# Tuning an antibody Fv against a bacterial Holliday junction resolvase

The chemical problem at this site was one of mixed charge. A helix on the target, a bacterial Holliday junction resolvase, displays arginines and glutamates close together, then runs through a short loop into a strand bearing more arginine. A binder has to accommodate both signs of charge while paying for the water it strips from them.

Target sequence: MVNGKQKGSAGERELAGKLREHGFTARRSQQFCGAAGDSDVLCTELAEYHIECKRVEKLNVDNAMDQSLRDCKDKTPIVCHRRNHKPWLVTMYLEDWLKLVKNER

Starting antibody Fv: VH: QVQLQESGGDLVKPGGSLRLSCAASGFTFEDKAMNWVRQAPGKGLEWLSSIAVGSSSINYADSVKGRFTISRDNAKNSLYLQMNSLRAEDTAVYYCARLNPTPTEDDDSGYWGQGTLVTVSS VL: QSALTQPPSASGSPGQSVTISCTGTSSEIGEDNYVSWYQQHPGKAPKLMIYEDDLRPSGVPDRFSGSKSGNTASLTVSGLQAEDEADYFCSSQILGGRYVFGGGTKLTVL

Backbone model:
């Protein structure tokens, strides 16, 4: 049972933990007030991405991507999101995903 | 319920080899990064190696790099440590472990097996 | 072999509070490094008491608390009980998915 009193930004801690299971160095961002451009989750190996984290049952994916784009500066905007009892998903622009596919070839 | 059980610890001579196994049950093994940690008699804990989900990232402590190989078989819910070129200082109880769990609805517990003793002696 | 520094021993009487420190370099214990604490009774495997600096797993009493400031993490055991007598180890997750442990602290309940 997770200690609910200490959860605070539980979704961001959850995502950071998932990244750590995959071998990444990740933590939730603790800069909340007016700190423009900071990702919701900081991950050393993914520093080229701006990560917005949405732990919600209903997601407006366009609004979430628009937010990530507004905040990403020169990084690649992505949204990592999850509903209860469903896997984490990542949403990114198609052209950004195609760059990844071409680089792996 | 949740169980990690190591096996394969033995007495071997310096320069020898051993393969340790760790059988997991009671949790979704394939979704977890796994670790080997050892403890020499009367001493503290030493992290040795980690293997991420899907074997996508593998790391070793400098003390064992090049001699030990971590691997996993998700179909068998098993973690392995191949130990080669064993030295006297490798004498320890070896644990398989899940270090730092995540605060999720699924599981926030860390898990350790009971350990298996490896003795390296002439 | 441990890179994190803990006092080798600590003690307290039943009902008192004891704090155990764990200090590392800025690359070992800092904003980017989550610290965990483990309890180990003789002959037993370690048990997770605190993770992500200050979270308790299910089943760990709330008299165990963790904190981190600068390059030092702390485990505080309040309302000390005889069963708390054990070895306590800190660990930190560092760059590259690696871990480092402290040397351990033997807690004695007087």
């Amino acid at each position: 049972m997770v200690n609910g009193k200490q959860k605070g930004s539980a979704g961001e801690r959850e995502l950071a933990g998932k990244l750590r299971e995959h071998g990444f160095t990740a933590r939730r961002s603790q800069q909340f007030c007016g700190a423009a451009g900071d990702s919701d989750v900081l991950c050393t190996e993914l520093a080229e991405y701006h990560i917005e984290c949405k732990r919600v049952e209903k997601l407006n994916v366009d609004n979430a991507m628009d937010q990530s784009l507004r905040d990403c500066k020169d990084k690649t905007p992505i949204v990592c999101h999850r509903r209860n009892h469903k896997p984490w998903l990542v949403t990114m622009y198609l052209e950004d995903w195609l760059k990844l596919v071409k680089n792996e070839r | 319920q949740v169980q990690l059980q190591e096996s394969g610890g033995d007495l071997v001579k310096p320069g020898g080899s051993l393969r340790l196994s760790c059988a997991a049950s009671g949790f979704t093994f394939e979704d977890k990064a796994m670790n080997w940690v050892r403890q020499a008699p009367g001493k503290g804990l030493e992290w040795l190696s980690s293997i991420a989900v899907g074997s996508s990232s593998i790391n070793y402590a400098d003390s064992v790099k090049g001699r030990f190989t971590i691997s996993r078989d998700n179909a068998k819910n098993s973690l392995y440590l191949q130990m080669n070129s064993l030295r006297a200082e490798d004498t320890a109880v070896y644990y398989c472990a899940r270090l730092n769990p995540t605060p999720t609805e699924d599981d926030d517990s860390g898990y350790w097996g009971q350990g298996t003793l490896v003795t390296v002696s002439s | 072999q441990s890179a994190l520094t803990q006092p080798p021993s600590a003690s307290g009487s039943p009902g008192q509070s004891v704090t155990i420190s764990c200090t590392g370099t800025s690359s070992e214990i800092g904003e980017d490094n989550y610290v965990s604490w483990y309890q180990q009774h003789p002959g037993k495997a370690p048990k997770l008491m605190i993770y992500e600096d200050d979270l308790r797993p299910s089943g760990v009493p709330d008299r165990f608390s963790g904190s981190k400031s600068g390059n030092t993490a702390s485990l505080t055991v309040s309302g000390l009980q005889a069963e708390d007598e054990a070895d306590y180890f800190c660990s930190s997750q560092i760059l590259g998915g690696r871990y480092v442990f402290g040397g351990g602290t033997k807690l004695t309940v007087l």

All structures and binding effects described here came from computation, and none was measured. Binder residues carry H: for the heavy chain or L: for the light chain, while residues without a prefix belong to the target. Numbering is sequential along each chain and follows no antibody scheme.

In the starting model, the heavy chain gripped the helix, particularly E21 and H22, and the light chain faced R13, R20, T25 and R27. A script chose the changes, and each variant was built on the best design so far, called the current lead.

## H:A33S

The predicted effect of H:A33S on binding was null. In CDR-H1, the alanine already lay against E21 and hydrogen-bonded to it through its backbone. Serine kept that arrangement and added a side-chain hydrogen bond to E21. A hydroxyl gives up water to make such a bond, which may explain the even trade. Alanine stayed.

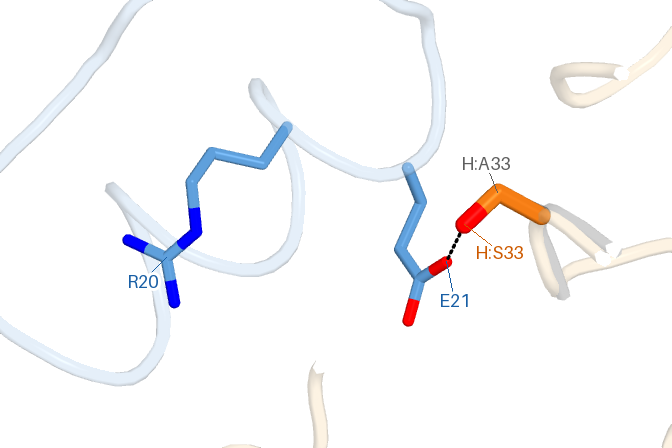
H:A33S beside target R20 and E21, with the old side chain gray, the new one orange and target residues blue. Each close-up shows one of several predicted models, with close polar atoms joined by dashes; some don't hold up in repeat predictions, and the text doesn't count them.

## H:V53Q

Carrying H:V53Q, the binder was predicted to bind worse than the current lead. This CDR-H2 valine nestled against E21 and H22 at the end of the helix, making a backbone-to-backbone hydrogen bond with E21. The glutamine variant could not be placed reliably, so its contacts were unknown. A compact, branched side chain may have suited that close approach, and valine was retained.

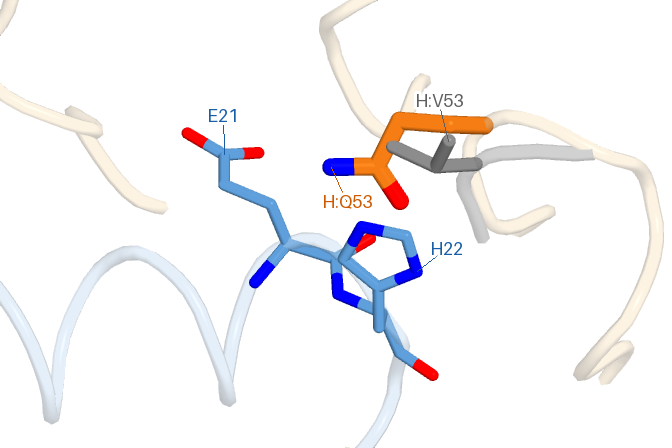
H:V53Q laid onto the earlier design's pose, with target E21 and H22.

## L:Y34D

Judged against the current lead, L:Y34D conferred no predicted change in binding. The CDR-L1 tyrosine had rested against R20 and R27, and aspartate formed salt bridges with both. However, L:E31 lost its own bridge to R27, and positively charged L:K68 came near that arginine. The new charge pairing perhaps only repaid what was given up, and the change was dropped.

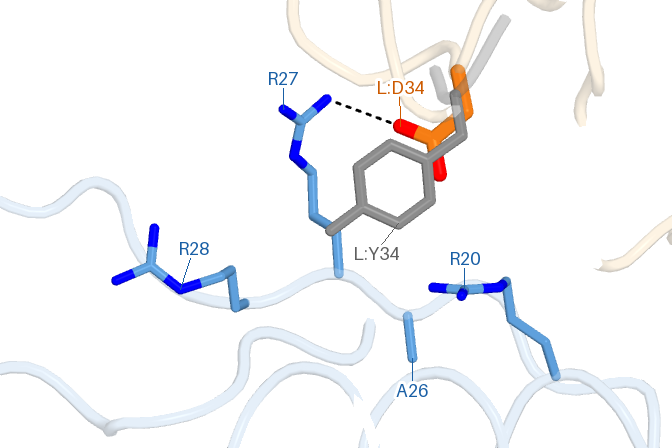
L:Y34D with target R20, A26, R27 and R28.

## H:V53H

The computed verdict on H:V53H was that it destabilized binding. As with glutamine, no trustworthy pose emerged to compare with valine's fit against E21 and H22. Both replacements were larger and more polar, so size or polarity could have been responsible. Valine stayed.

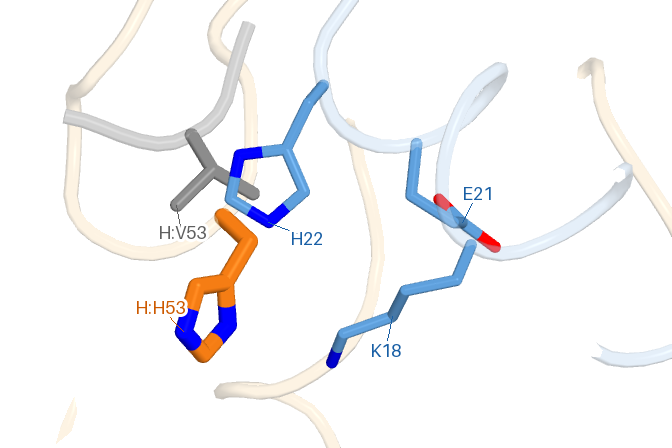
H:V53H near target K18, E21 and H22.

## H:S56T

For H:S56T, the predicted effect on binding was negligible. This CDR-H2 serine only grazed H22, and threonine did the same. Its extra methyl group apparently found nothing useful to cover, so the lead was unchanged.

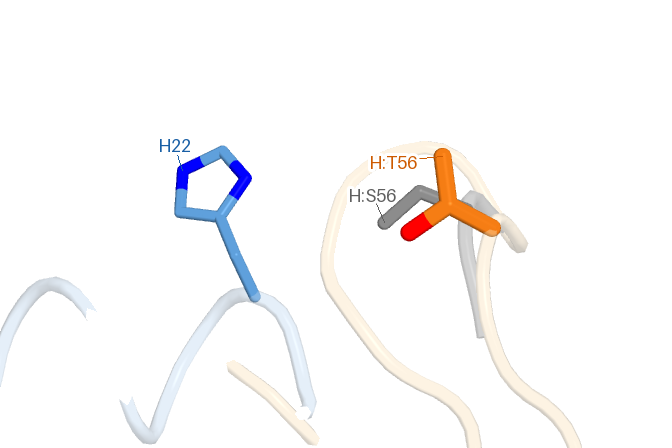
H:S56T near target H22.

## L:Y34I

With L:Y34I, the binder was predicted to bind better than the current lead. Isoleucine lay against R20 and R27, as tyrosine had. The L:E31 bridge to R27 disappeared and L:K68 approached R27, just as in the aspartate variant, so the contacts did not readily explain the gain. Possibly a compact hydrocarbon fitted the arginines' aliphatic stems better than a broad ring or a carboxylate. This variant became the lead.

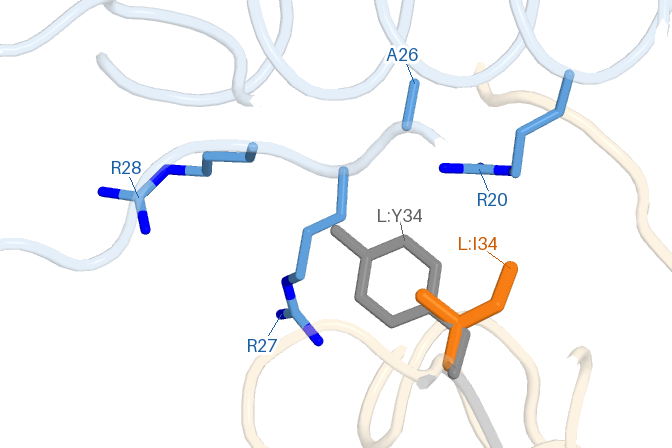
L:Y34I with target R20, A26, R27 and R28.

## H:D31H

Relative to the current lead, H:D31H left predicted binding about the same. Aspartate and histidine alike barely reached E21 from this CDR-H1 position. Removing a negative charge near a glutamate can help, but these residues were probably too loosely associated for it to matter. Aspartate remained.

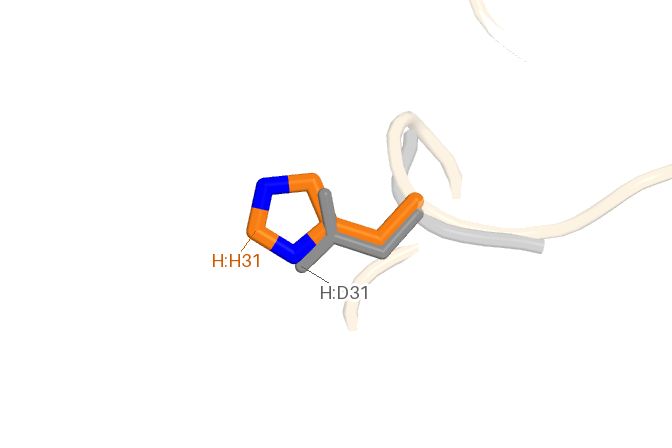
H:D31H, with no target residue close enough to be drawn.

## L:Q93R

The verdict on L:Q93R was a predicted stabilization of binding. In the lead, this CDR-L3 glutamine simply leaned on R20. Arginine kept that contact and added hydrogen bonds to the backbone of R20 and F24, where the helix gives way to the loop. Carbonyls at a helix end are good acceptors for a guanidinium group, and these bonds may have outweighed the nearby positive charge of R20. The change was carried forward with L:Y34I.

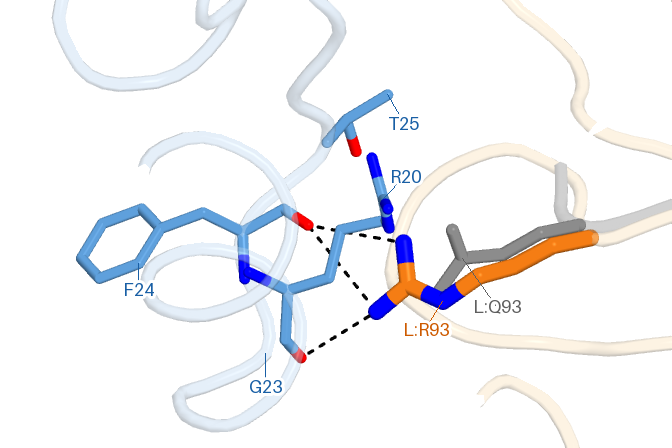
L:Q93R with target R20, G23, F24 and T25.

## L:R93F

The computed effect of L:R93F on binding was roughly nil. Phenylalanine gave up arginine's backbone hydrogen bonds, escaped the like-charge pairing and settled against R20 and T25. Elsewhere, L:L95 gained contact with T44, while the H:R98 bridge to E21, the L:D54 bridge to R13 and the L:G96 hydrogen bond to T25 were lost. Nonpolar contact seemed able to substitute for polar bonding here, but offered no advantage, so arginine stayed.

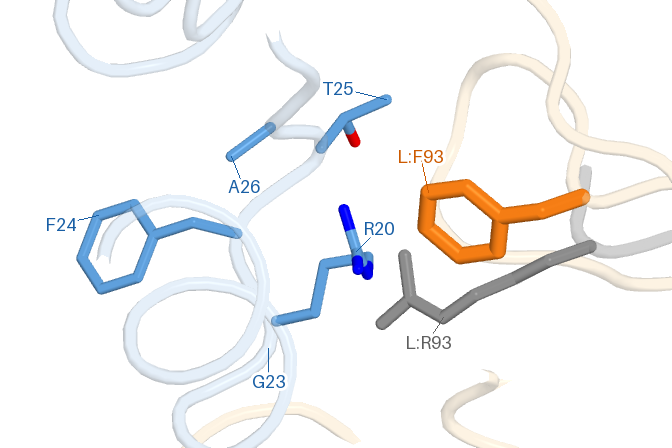
L:R93F with target R20, G23, F24, T25 and A26.

## H:S56D

Carrying H:S56D, the binder was expected to bind much like the current lead. Aspartate skimmed H22 as serine had. Farther away, H:E105 gained a hydrogen bond to the backbone of H85, and L:G96 lost its bond to T25. Like the threonine result, this suggested a tolerant position on the rim. Serine was kept.

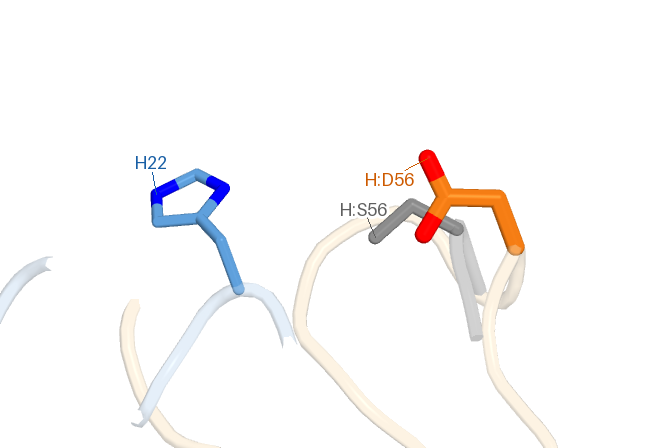
H:S56D near target H22.

## H:A52K

Judged against the current lead, H:A52K diminished predicted binding. The CDR-H2 alanine sat against H22, and lysine extended the contact to G23 without finding an acidic partner. On the light chain, L:L95 and L:G96 both lost their hold on T25. The long, charged side chain may have crowded the helix end and nudged the binder out of position. It was discarded.

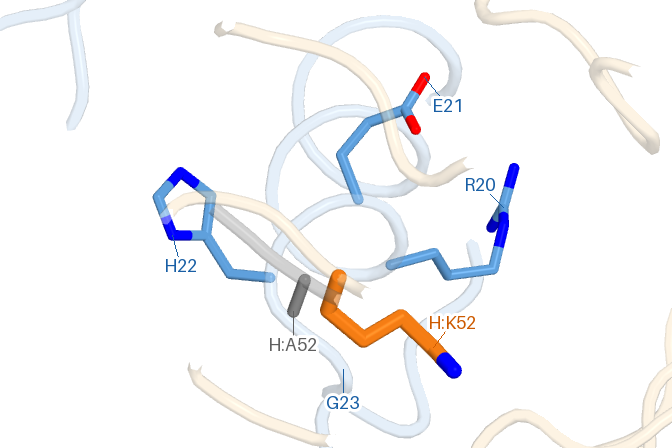
H:A52K with target R20, E21, H22 and G23.

## L:E52Y

The modelled verdict on L:E52Y was destabilizing for binding. This CDR-L2 glutamate had formed salt bridges with both R13 and R20. Tyrosine lay against them instead and hydrogen-bonded to the backbone of R28. L:N33, L:I34 and L:D53 picked up contacts with R27, but L:D54 and L:L55 let go of R13. The new contacts apparently could not replace a carboxylate serving both helix arginines, so glutamate stayed.

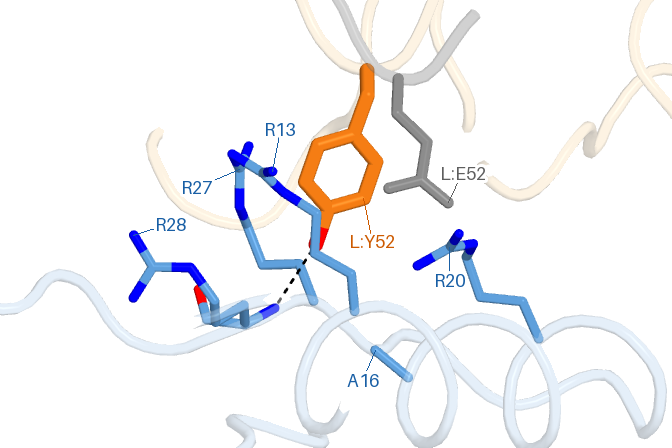
L:E52Y with target R13, A16, R20, R27 and R28.

## L:G97R

The predicted effect of L:G97R on binding was strongly unfavorable. The CDR-L3 glycine had scarcely touched G23. Arginine lay along G23 and F24, hydrogen-bonded to the G23 backbone and formed a salt bridge with E45, while H:T102 and H:P103 gained helix contacts.

Against that, neighboring L:L95 and L:G96 lost their contacts with T25. The L:G96 bond had also vanished in neutral variants, so its loss hardly explained so large a drop. Glycine may have allowed a loop shape or close approach that arginine could not, and it was retained.

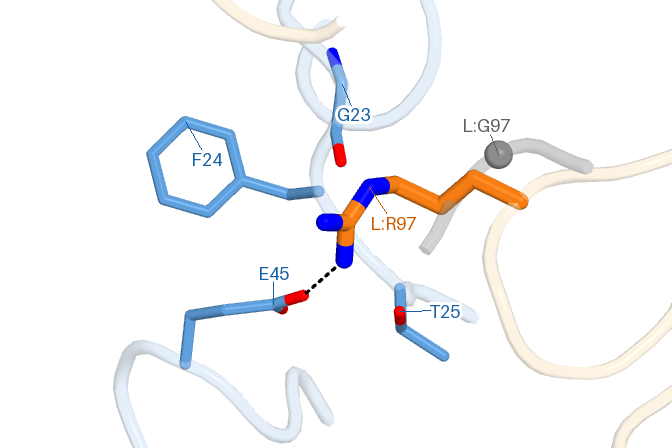
L:G97R with target G23, F24, T25 and E45.

## H:D31S

With H:D31S, the binder was predicted to bind about as well as the current lead. Aspartate was only marginally in touch with K18 and E21, and serine only with E21. Together with the histidine variant, this implied that the charge here contributed little. The change was not kept.

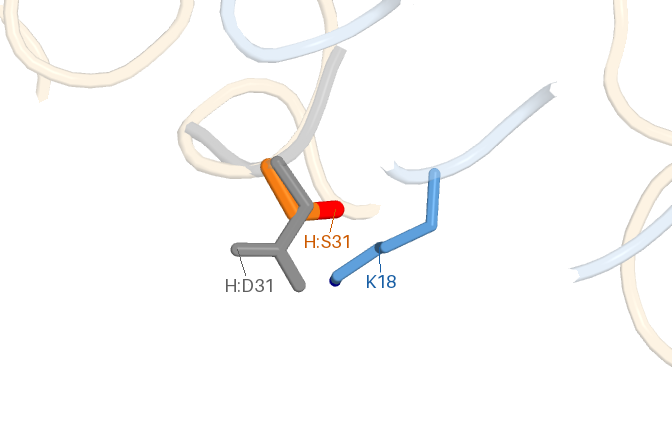
H:D31S near target K18.

## L:D32M

Compared with the current lead, L:D32M conferred improved predicted binding. The CDR-L1 aspartate had made a salt bridge with R27. Methionine surrendered it and spread across T25, A26, R27 and L42, on the target's strands and adjoining loop. An exposed salt bridge competes with water, so covering this partly nonpolar patch with a flexible hydrophobic side chain was plausibly worth more. The change joined L:Y34I/L:Q93R in the lead.

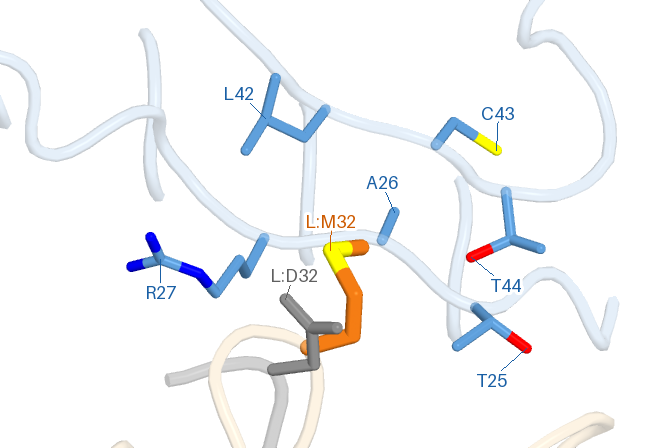
L:D32M with target T25, A26, R27, L42, C43 and T44.

## H:R98N

The computed verdict on H:R98N was neutral for binding. Arginine, at the base of CDR-H3, had formed a salt bridge with E21, which the shorter asparagine hardly reached. H:K32 took up a bridge to E21, and H:N100 hydrogen-bonded to R20 and the G17 backbone. These neighbors may have compensated for the loss. Arginine stayed.

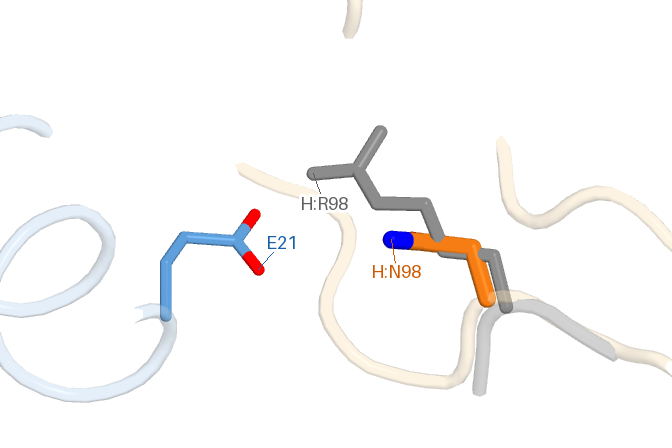
H:R98N near target E21.

## L:P57A

L:P57A had no appreciable predicted effect on binding. Neither proline nor alanine made lasting contact with the target from this CDR-L2 position. H:N100 again engaged G17 and R20, and its doing so after such a remote change suggested that it moved readily between arrangements. Proline was kept.

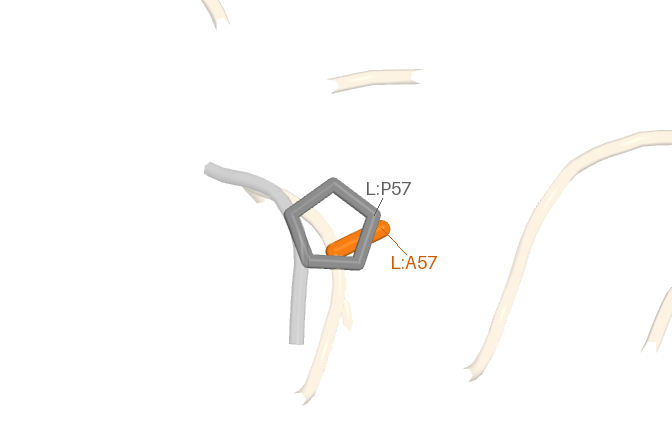
L:P57A, with no target residue close enough to be drawn.

## L:R93Q

Carrying the reversion L:R93Q, the binder was predicted to bind like the current lead. Glutamine still leaned on R20 but lacked arginine's bonds to the R20 and F24 backbone. L:M32 lost contact with A26 and L:L95 with T25, while H:N100 hydrogen-bonded to G17, R20 and E21.

Arginine's earlier advantage therefore did not reappear with L:M32 present. It may have depended on its surroundings or been offset by H:N100, and the contacts could not settle which. Arginine remained.

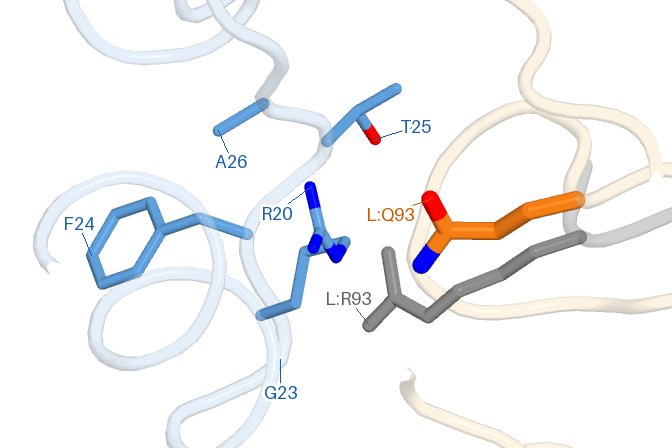
L:R93Q with target R20, G23, F24, T25 and A26.

## The resulting design

The best design overall carried L:D32M/L:Y34I/L:Q93R, with the heavy chain unchanged. It was predicted to bind far better than the starting Fv, and its interface was modelled with confidence. In that model, L:I34 rested on R20, and L:E31 again formed its salt bridge with R27.

Final sequence: VH: QVQLQESGGDLVKPGGSLRLSCAASGFTFEDKAMNWVRQAPGKGLEWLSSIAVGSSSINYADSVKGRFTISRDNAKNSLYLQMNSLRAEDTAVYYCARLNPTPTEDDDSGYWGQGTLVTVSS VL: QSALTQPPSASGSPGQSVTISCTGTSSEIGEMNIVSWYQQHPGKAPKLMIYEDDLRPSGVPDRFSGSKSGNTASLTVSGLQAEDEADYFCSSRILGGRYVFGGGTKLTVL

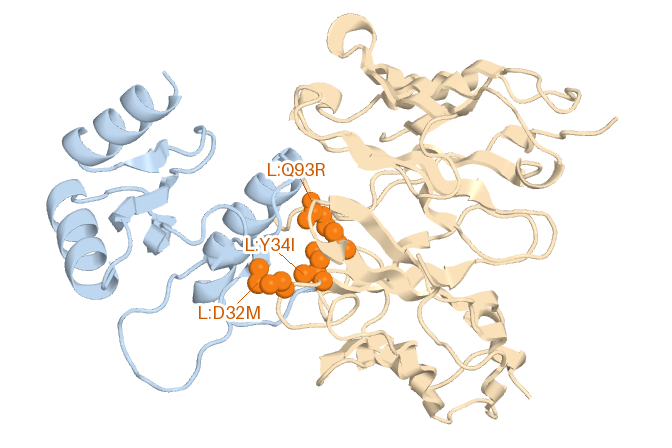
The whole final complex, with the target pale blue, the binder pale orange and side chains that differ from the start as orange spheres.

## What this target wants from a binder

The predictions favored matching each charged region individually. On the helix, R13 and R20 were best served by keeping the carboxylate of L:E52, with L:D54 also pairing with R13. Toward the strands, they favored hydrophobic side chains: methionine at L:32 over T25, A26, R27 and L42, and isoleucine at L:34 against R20. Aspartate did less well at both positions despite forming salt bridges.

Around E21 and H22, the models favored small residues, with alanine at H:52, valine at H:53, and alanine or serine at H:33. The rest of the helix was covered by H:T102, H:P103 and H:T104, which were never varied. Arginine at L:93 bonded to the backbone at the helix end, although phenylalanine and the later return to glutamine performed comparably. H:31, H:56, L:57 and H:98 tolerated the changes tried.

The predictions argued against larger polar residues at H:52 and H:53, against trading L:E52 for an aromatic ring, and most strongly against arginine in place of L:G97. They favored keeping small side chains where the binder met the helix end and its following loop, even when a longer one could reach extra contacts.